# Substitutions in a minibinder directed at an Actinomadura polysaccharide deacetylase

The starting design was a 64-residue minibinder made of two helices joined by a loop. Its target was a polysaccharide deacetylase family protein from Actinomadura, possibly one domain of it. All structures and binding effects described here were computed, not measured.

Target sequence: MAVRTPQPVAAPPRKIDCRKRKCVALTFDDGPMSSTIKLLTILKQRKVRATFFLIGQNVARRPQVARWEVSGGHEVANHSYTHTDLARASSSRVRSELARTQSAIKRATGVTPKLMRPPYGSTDGTVASVTKKMKLAQILWTVDPNDWRDRNSKTVERRVVAATRPGYIVLMHDIHPTTVAAVPNIIKRLAAKGYVFVTISELYGRPLTPGKKYSRR

Starting binder sequence: MSPEERWFRSRLAELDVIGTRLTYAIMATPNGSERAARLLAEALDYAAEQDRVWDAYQEWLRRQ

Modelled complex:
């Protein structure tokens, strides 16, 4: 009999009212990677939940890390299969990129994502039409510390803390160890300002409209 | 199926189980303890081994 990989036990849901609380959504693109393992230990210790926009190829390579994201109470979401620019792709290529990633995440975790983020933030009417049919809302951001470019943990921390306001969505990339190194102080400093760290779904507290773009609460 | 492909598939399935169990053990252990540090180091070593086997399997497939 083939050995079956244990599926994650979903963490209990939380009741957070972002109309009343200062909510922020920390989001991480392009994983899972080995650096994601360290991030997940940080989030666990700090009792913080986040949203991961996963590349389908990386999920297929590291399904156990995606399971850890789900078991840790984080939201998993679609970031295309190969990280191609979807606004430059045909409708059939957009559909294939998103469908393969939905399948990879479902296979690894048992979860069917309700959210996607277009690579590079690049989207158009074709992407909107495909995501609408696939029941995926499009998630952009309001805070971009350019962690991928500068690769400096103190710069990332400073930019995130300075720019964050209630209801904001923070774009980061957990594939960079410098980004992961910034997260403990980002959490500490935003918590000191009264922020609660939520998934995208918790941020809105309602189903999001497929195909529609969302940048903040 | 050839003995080589059967070995790759079996080894990757084994590594997936091991990695998933390490993940759940870490979730059950307070961060910052000596045990948590050992489990994290094991998880990183396992991830490197999984990458090596995955890459070897993809290369073998390419040659078929």
């Amino acid at each position: 009999m083939a050995v079956r990989t244990p599926q994650p036990v979903a963490a209990p849901p939380r009741k957070i009212d972002c109309r009343k609380r200062k909510c922020v959504a920390l989001t991480f693109d392009d994983g899972p990677m080995s650096s994601t393992i360290k991030l997940l230990t940080i989030l666990k210790q700090r009792k913080v939940r986040a949203t991961f926009f996963l590349i389908g190829q990386n999920v297929a390579r590291r399904p156990q890390v995606a399971r850890w994201e789900v078991s840790g109470g984080h939201e998993v979401a679609n970031h295309s299969y190969t990280h191609t620019d979807l606004a430059r792709a045909s409708s059939s290529r957009v559909r294939s990129e998103l469908a393969r990633t939905q399948s990879a995440i479902k296979r690894a975790t048992g979860v069917t994502p309700k959210l996607m983020r277009p690579p590079y933030g690049s989207t158009d009417g074709t992407v909107a039409s495909v995501t609408k049919k696939m029941k995926l809302a499009q998630i952009l951001w309001t805070v971009d510390p350019n962690d991928w470019r500068d690769r400096n943990s103190k710069t990332v921390e400073r930019r995130v803390v300075a720019a964050t306001r209630p209801g904001y969505i923070v774009l980061m990339h957990d594939i960079h160890p410098t980004t992961v190194a910034a997260v403990p102080n980002i959490i500490k400093r935003l918590a000191a300002k009264g922020y609660v760290f939520v998934t995208i779904s918790e941020l809105y507290g309602r189903p999001l409209t497929p195909g529609k773009k969302y940048s903040r609460r | 199926m050839s003995p080589e492909e059967r070995w790759f598939r079996s080894r990757l399935a084994e590594l997936d189980v091991i990695g998933t169990r390490l993940t759940y053990a870490i979730m059950a252990t307070p961060n910052g303890s000596e045990r948590a540090a050992r489990l994290l180091a094991e998880a990183l070593d396992y991830a490197a081994e999984q990458d090596r086997v995955w890459d070897a399997y993809q290369e073998w497939l390419r040659r078929q």

The binder's first helix lay along the target's N-terminal segment and reached target R67 and W68, while its loop met target K44, Q45 and W68. The second helix touched target I37 and Q64 and presented the acidic D51 and D55 to the target's R61–R62 patch. Each variant was compared with the template, the best design up to that point.

## Variant 1

In the model, Q to Y at position 50 appeared to leave the binder far worse at binding. Q50, in the second helix, had hydrogen-bonded to target Q64, and with tyrosine no reliable complex was obtained. The ring may have been hard to accommodate in this particular design, which remained the template.

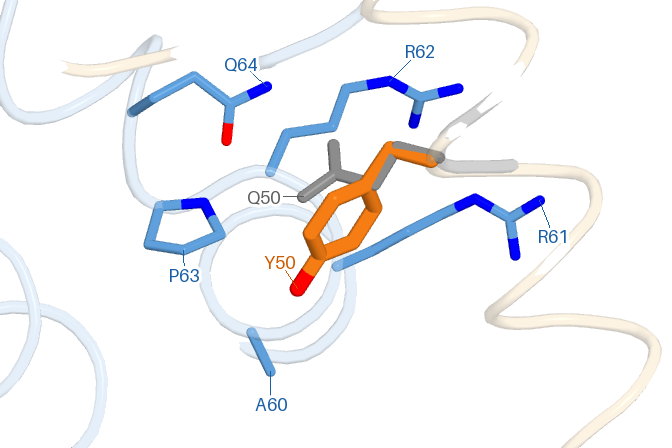
Q to Y at position 50, overlaid on the earlier pose near target R61, R62 and Q64, with the old side chain gray, the new one orange and target residues blue. Throughout, dashed lines are the polar contacts of just the one model drawn; the text follows the consensus of the predictions, so the two can differ.

## Variant 2

T to F at position 23 left predicted binding essentially as it was. This first-helix residue kept its contact with target W68 and reached S71, but binder T20 and Y24 lost hydrogen bonds to the target. Gains and losses may have cancelled, and the substitution was not kept.

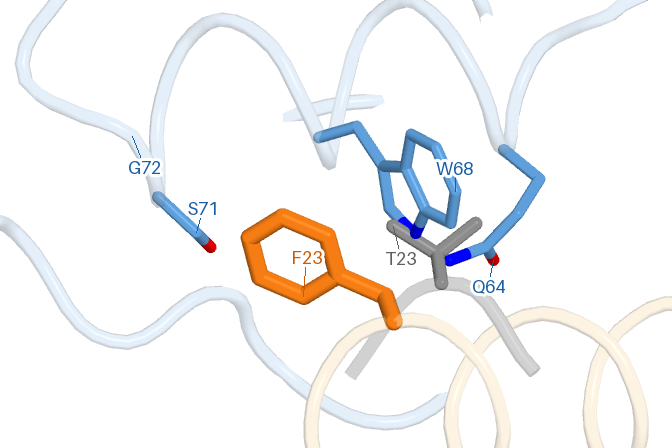
T to F at position 23, with target Q64, W68 and S71.

## Variant 3

With G to M at position 19, engagement of the target was predicted to be enhanced. Glycine had only grazed target Q64, whereas methionine rested against it. Binder L44 also reached target K38, although binder Y24 lost its hydrogen bonds to the target backbone. Methionine probably filled empty space, and it also suits a helix better than glycine. This variant became the template.

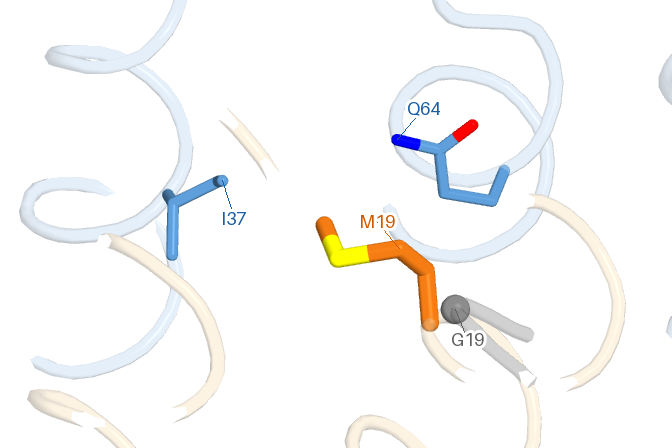
G to M at position 19, with target I37 and Q64.

## Variant 4

Against the template, A to S at position 36 was predicted to leave binding about the same. Neither side chain at this second-helix position touched the target consistently, which may explain the indifference. Binder L44 lost its contact with target K38, and the template was retained.

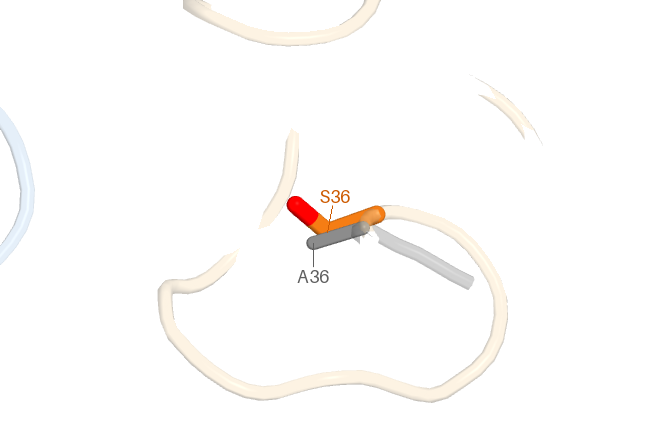
A to S at position 36, with no target residue near enough to be drawn.

## Variant 5

The variant with T to I at position 23 differed little from the template in computed binding. Isoleucine touched target Q64 as well as W68, and binder Q50 gained a hydrogen bond to the backbone of target R61. These additions brought no clear benefit, and threonine stayed.

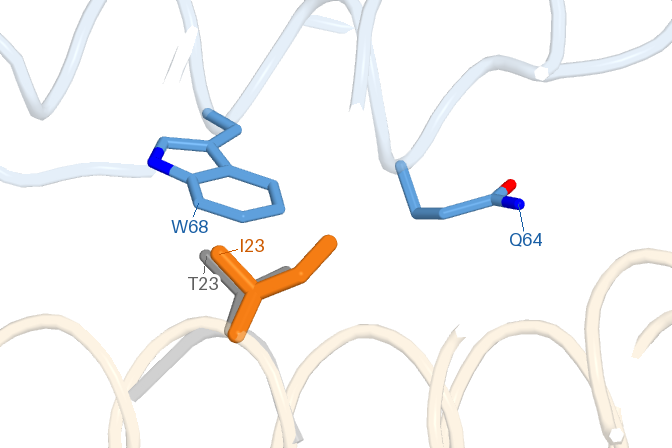
T to I at position 23, with target Q64 and W68.

## Variant 6

Upon substitution of L to F at position 44, the complex was predicted to form far less readily. The leucine, in the second helix, had nestled against target I37 and K38, and the variant could not be placed with confidence. A rigid, larger ring probably fitted this spot poorly, so leucine was retained.

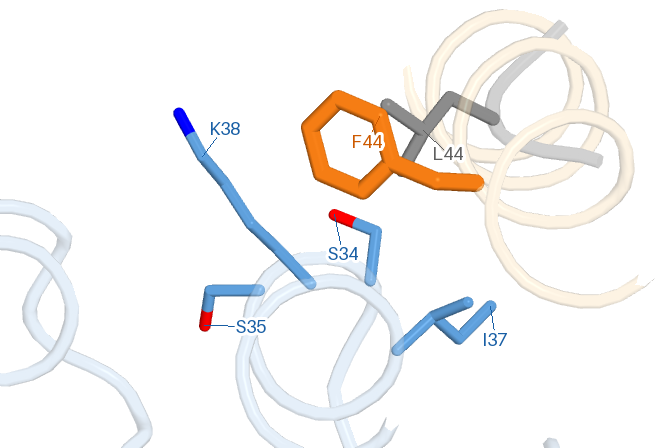
L to F at position 44, with target S34, I37 and K38.

## Variant 7

Together, M to P at position 27, T to D at position 29 and Q to Y at position 50 appeared to improve binding in the model, and the binder shifted on the target. In the loop, P27 exchanged methionine's contacts with target K44 and W68 for a backbone hydrogen bond to Q45. D29 lost threonine's backbone bond to target K44 and only brushed Q45. Y50 lay against target Q64 and hydrogen-bonded to the backbone of R61, while binder M19 reached target W68.

Tyrosine had been poorly tolerated in variant 1, so M19 or the altered loop may have allowed a pose that accommodated it. No single substitution could be credited, and all three entered the template.

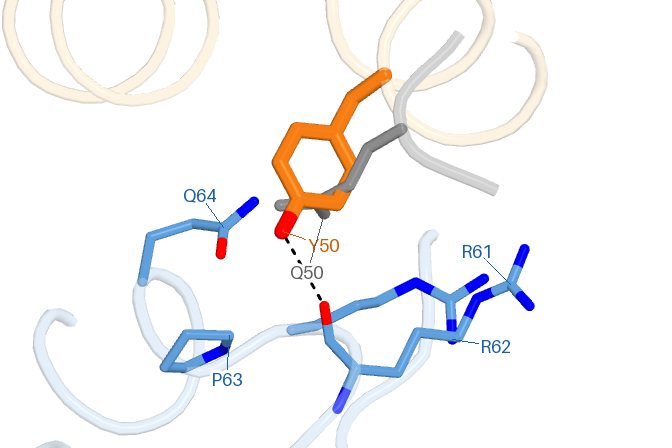
Q to Y at position 50, with target R61, R62, P63 and Q64.

## Variant 8

A to D at position 28 reduced predicted binding. The aspartate kept this loop position's contact with target K44 and added a salt bridge to it, so the contacts did not explain the loss. The cost of removing water from the carboxylate, or repulsion from the binder's own D29, may have contributed. Alanine was kept.

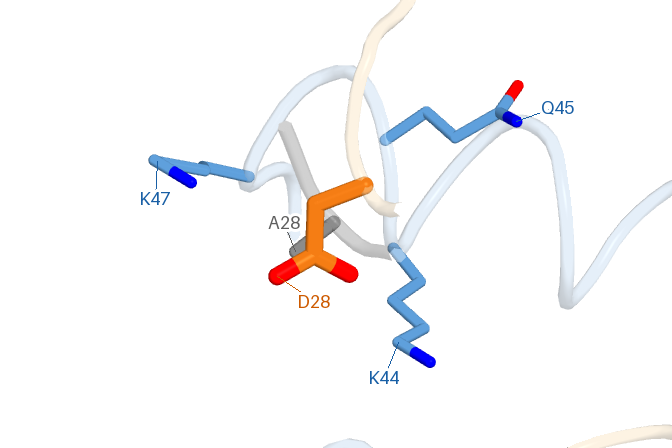
A to D at position 28, with target K44, Q45 and K47.

## Variant 9

With D to N at position 16, A to N at position 36 and Y to M at position 50, engagement was predicted to be severely impaired. No dependable binding arrangement emerged. Asparagine lacked the charge that had paired D16 with target R67, and methionine lacked tyrosine's hydroxyl for bonding to the backbone of target R61. A36 had only skimmed target Q45. The effects could not be separated, and the template stood.

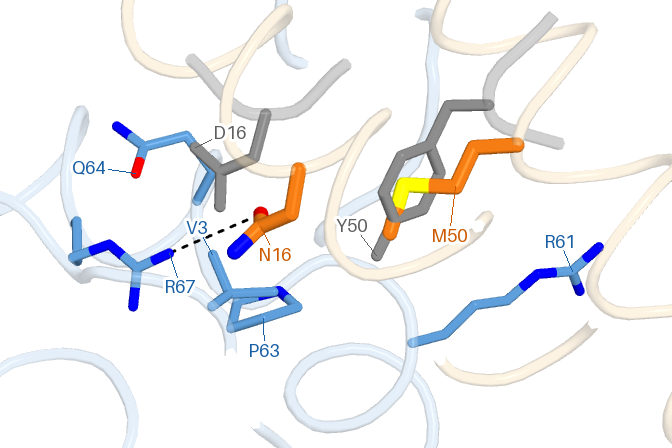
D to N at position 16 and Y to M at position 50, with target R61, Q64 and R67.

## Variant 10

Against the template, Y to E at position 24, L to S at position 40 and D to Q at position 51 were predicted to give a far poorer binder. Its position on the target was uncertain. The substitutions removed an aromatic ring from beside target W68, a nonpolar side chain from target I37 and K38, and the charge paired with target R61 and R62. Any of these could have mattered, and none was carried forward.

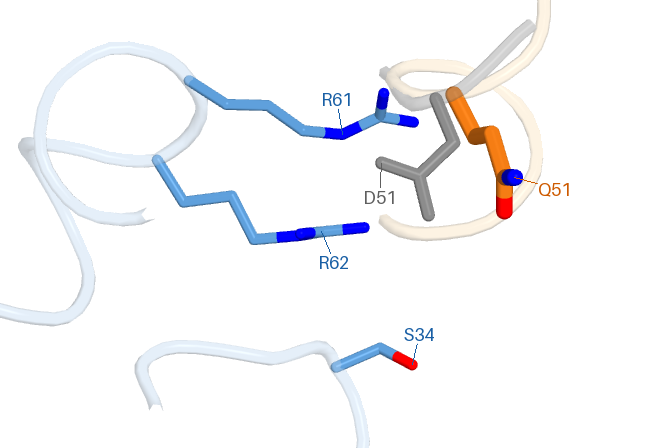
D to Q at position 51, overlaid on the earlier pose, with target S34, R61 and R62.

## Variant 11

The variant with Y to F at position 24, A to V at position 36 and Y to R at position 50 was a weaker predicted binder than the template. F24 lost tyrosine's contact with target W68 and its backbone bond to K44, while V36 settled against target Q45. R50 still bonded to the backbone of target R61 but left Q64. Binder M19 also left target Q64, and the salt bridge from binder D16 to target R67 disappeared. A positive charge may have been unwelcome among the target's arginines, but its effect was not isolated. The template was unchanged.

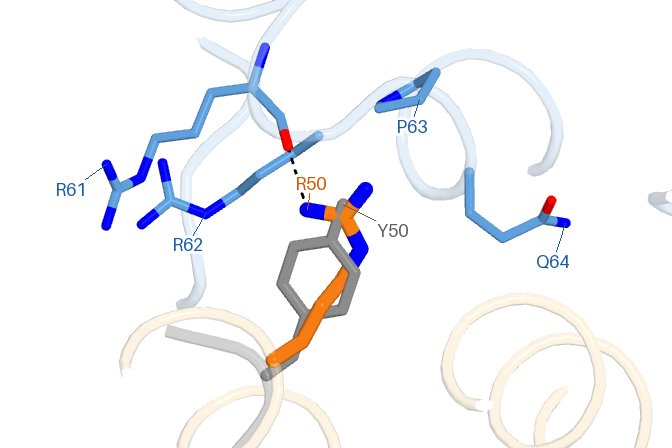
Y to R at position 50, with target R61, R62 and Q64.

## Variant 12

Upon substitution of T to F at position 23, the complex was predicted to form more readily. Threonine had touched only target W68, whereas phenylalanine lay among target L40, K44 and W68 and made a backbone hydrogen bond to K44. Binder A28 gained a backbone bond to target K47. The same substitution had been neutral in variant 2, so the shifted pose had probably brought this largely nonpolar surface within reach. This variant became the template.

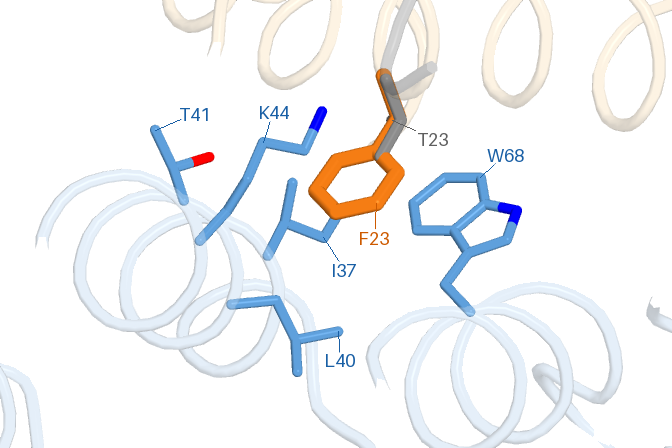
T to F at position 23, with target L40, K44 and W68.

## Variant 13

In the model, Y to V at position 24 appeared to leave binding no better or worse. Tyrosine had touched target W68 and hydrogen-bonded to S71, whereas valine made only a backbone bond to target K44. The ring therefore seemed dispensable in this setting, although Y24 stayed in the template.

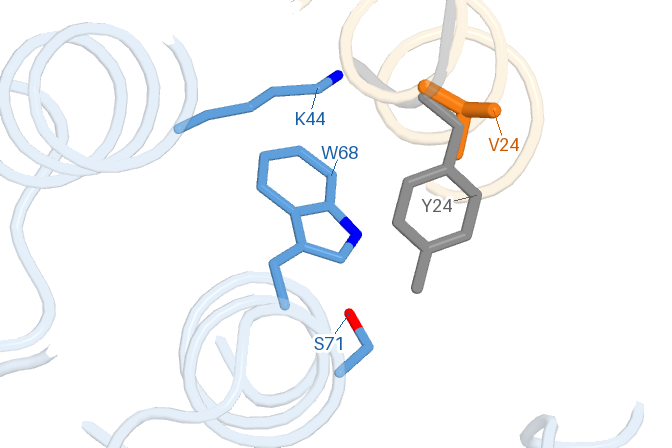
Y to V at position 24, with target K44, W68 and S71.

## Variant 14

D to E at position 55 left predicted binding much as it was. Both side chains formed a salt bridge from the second helix to target R61, suggesting that either length could deliver the charge. Binder A28 lost its backbone bond to target K47, and aspartate was retained.

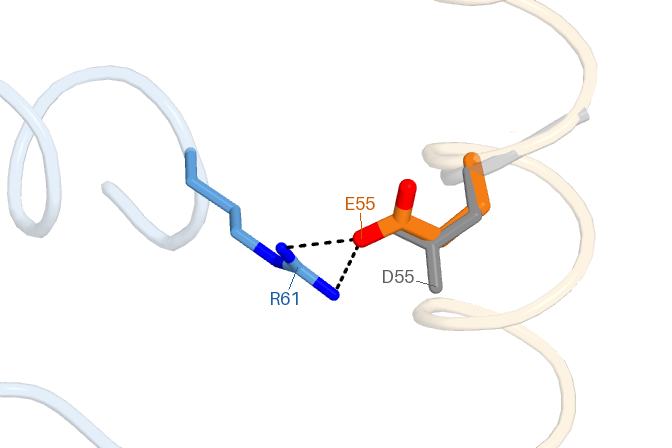
D to E at position 55, with target R61.

## Variant 15

With F to V at position 23, engagement was predicted to be roughly preserved. Valine held on to target W68 but lost target L40 and K44. The lost contacts did not account for so similar an outcome, which cautioned against treating the ring as essential. F23 remained in the template.

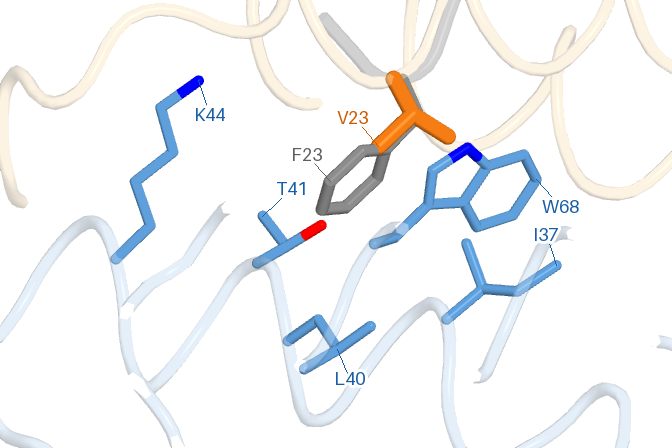
F to V at position 23, with target L40, K44 and W68.

## Variant 16

Against the template, D to Q at position 29 was predicted to leave binding about unchanged. Aspartate had only brushed target Q45, and glutamine made no lasting contact, so this loop side chain probably contributed little directly. Nearby, binder P27 gained contact with target K44 as binder F23 lost it. The substitution was not adopted.

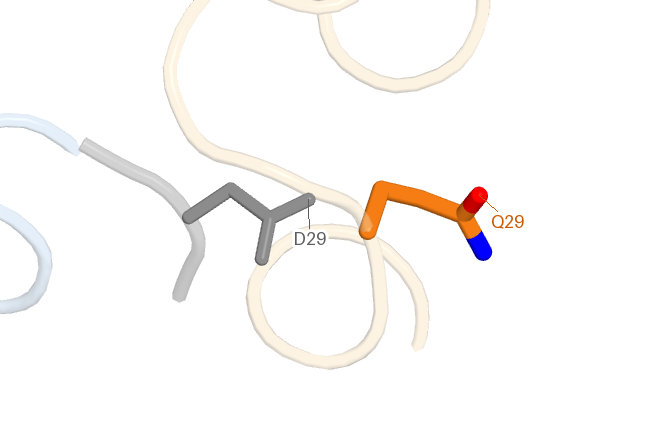
D to Q at position 29, with the old binder overlaid on the new pose and no target residue near enough to be drawn.

## The resulting design and the target's preferences

Variant 12 was the best design overall, with a confidently modelled interface and far better predicted binding than the start. It carried G to M at position 19, T to F at position 23, M to P at position 27, T to D at position 29 and Q to Y at position 50.

Final binder sequence: MSPEERWFRSRLAELDVIMTRLFYAIPADPNGSERAARLLAEALDYAAEYDRVWDAYQEWLRRQ

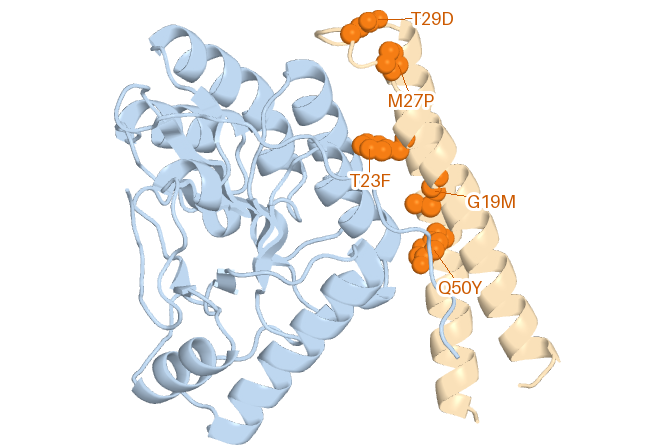
The whole final complex, with the target pale blue, the binder pale orange and side chains that differ from the start as orange spheres.

The predictions favored nonpolar coverage of the target's helical face. Binder M19 covered target Q64 and W68, and F23 extended toward target L40 and K44, although valine did about as well there. Binder L40 and L44 covered target I37, while the loop backbone bonded to target K44 and K47.

Around this core, the favored design set acidic residues against the target's arginines: binder D16 against R67, D51 against R61 and R62, and D or E at position 55 against R61. Binder T20 hydrogen-bonded to target R67 and W68, and binder W54 and Y50 lay against target R61 and Q64, respectively. Tyrosine at position 50 was favored only alongside M19 and the altered loop.

Binder positions 24, 29 and 36 tolerated valine, glutamine and serine, respectively. The predictions argued against phenylalanine at position 44 and aspartate at position 28. They also disfavored combinations that removed the charge at position 16 or 51, shrank binder L40 or replaced Y50, although those effects were never separated from accompanying substitutions.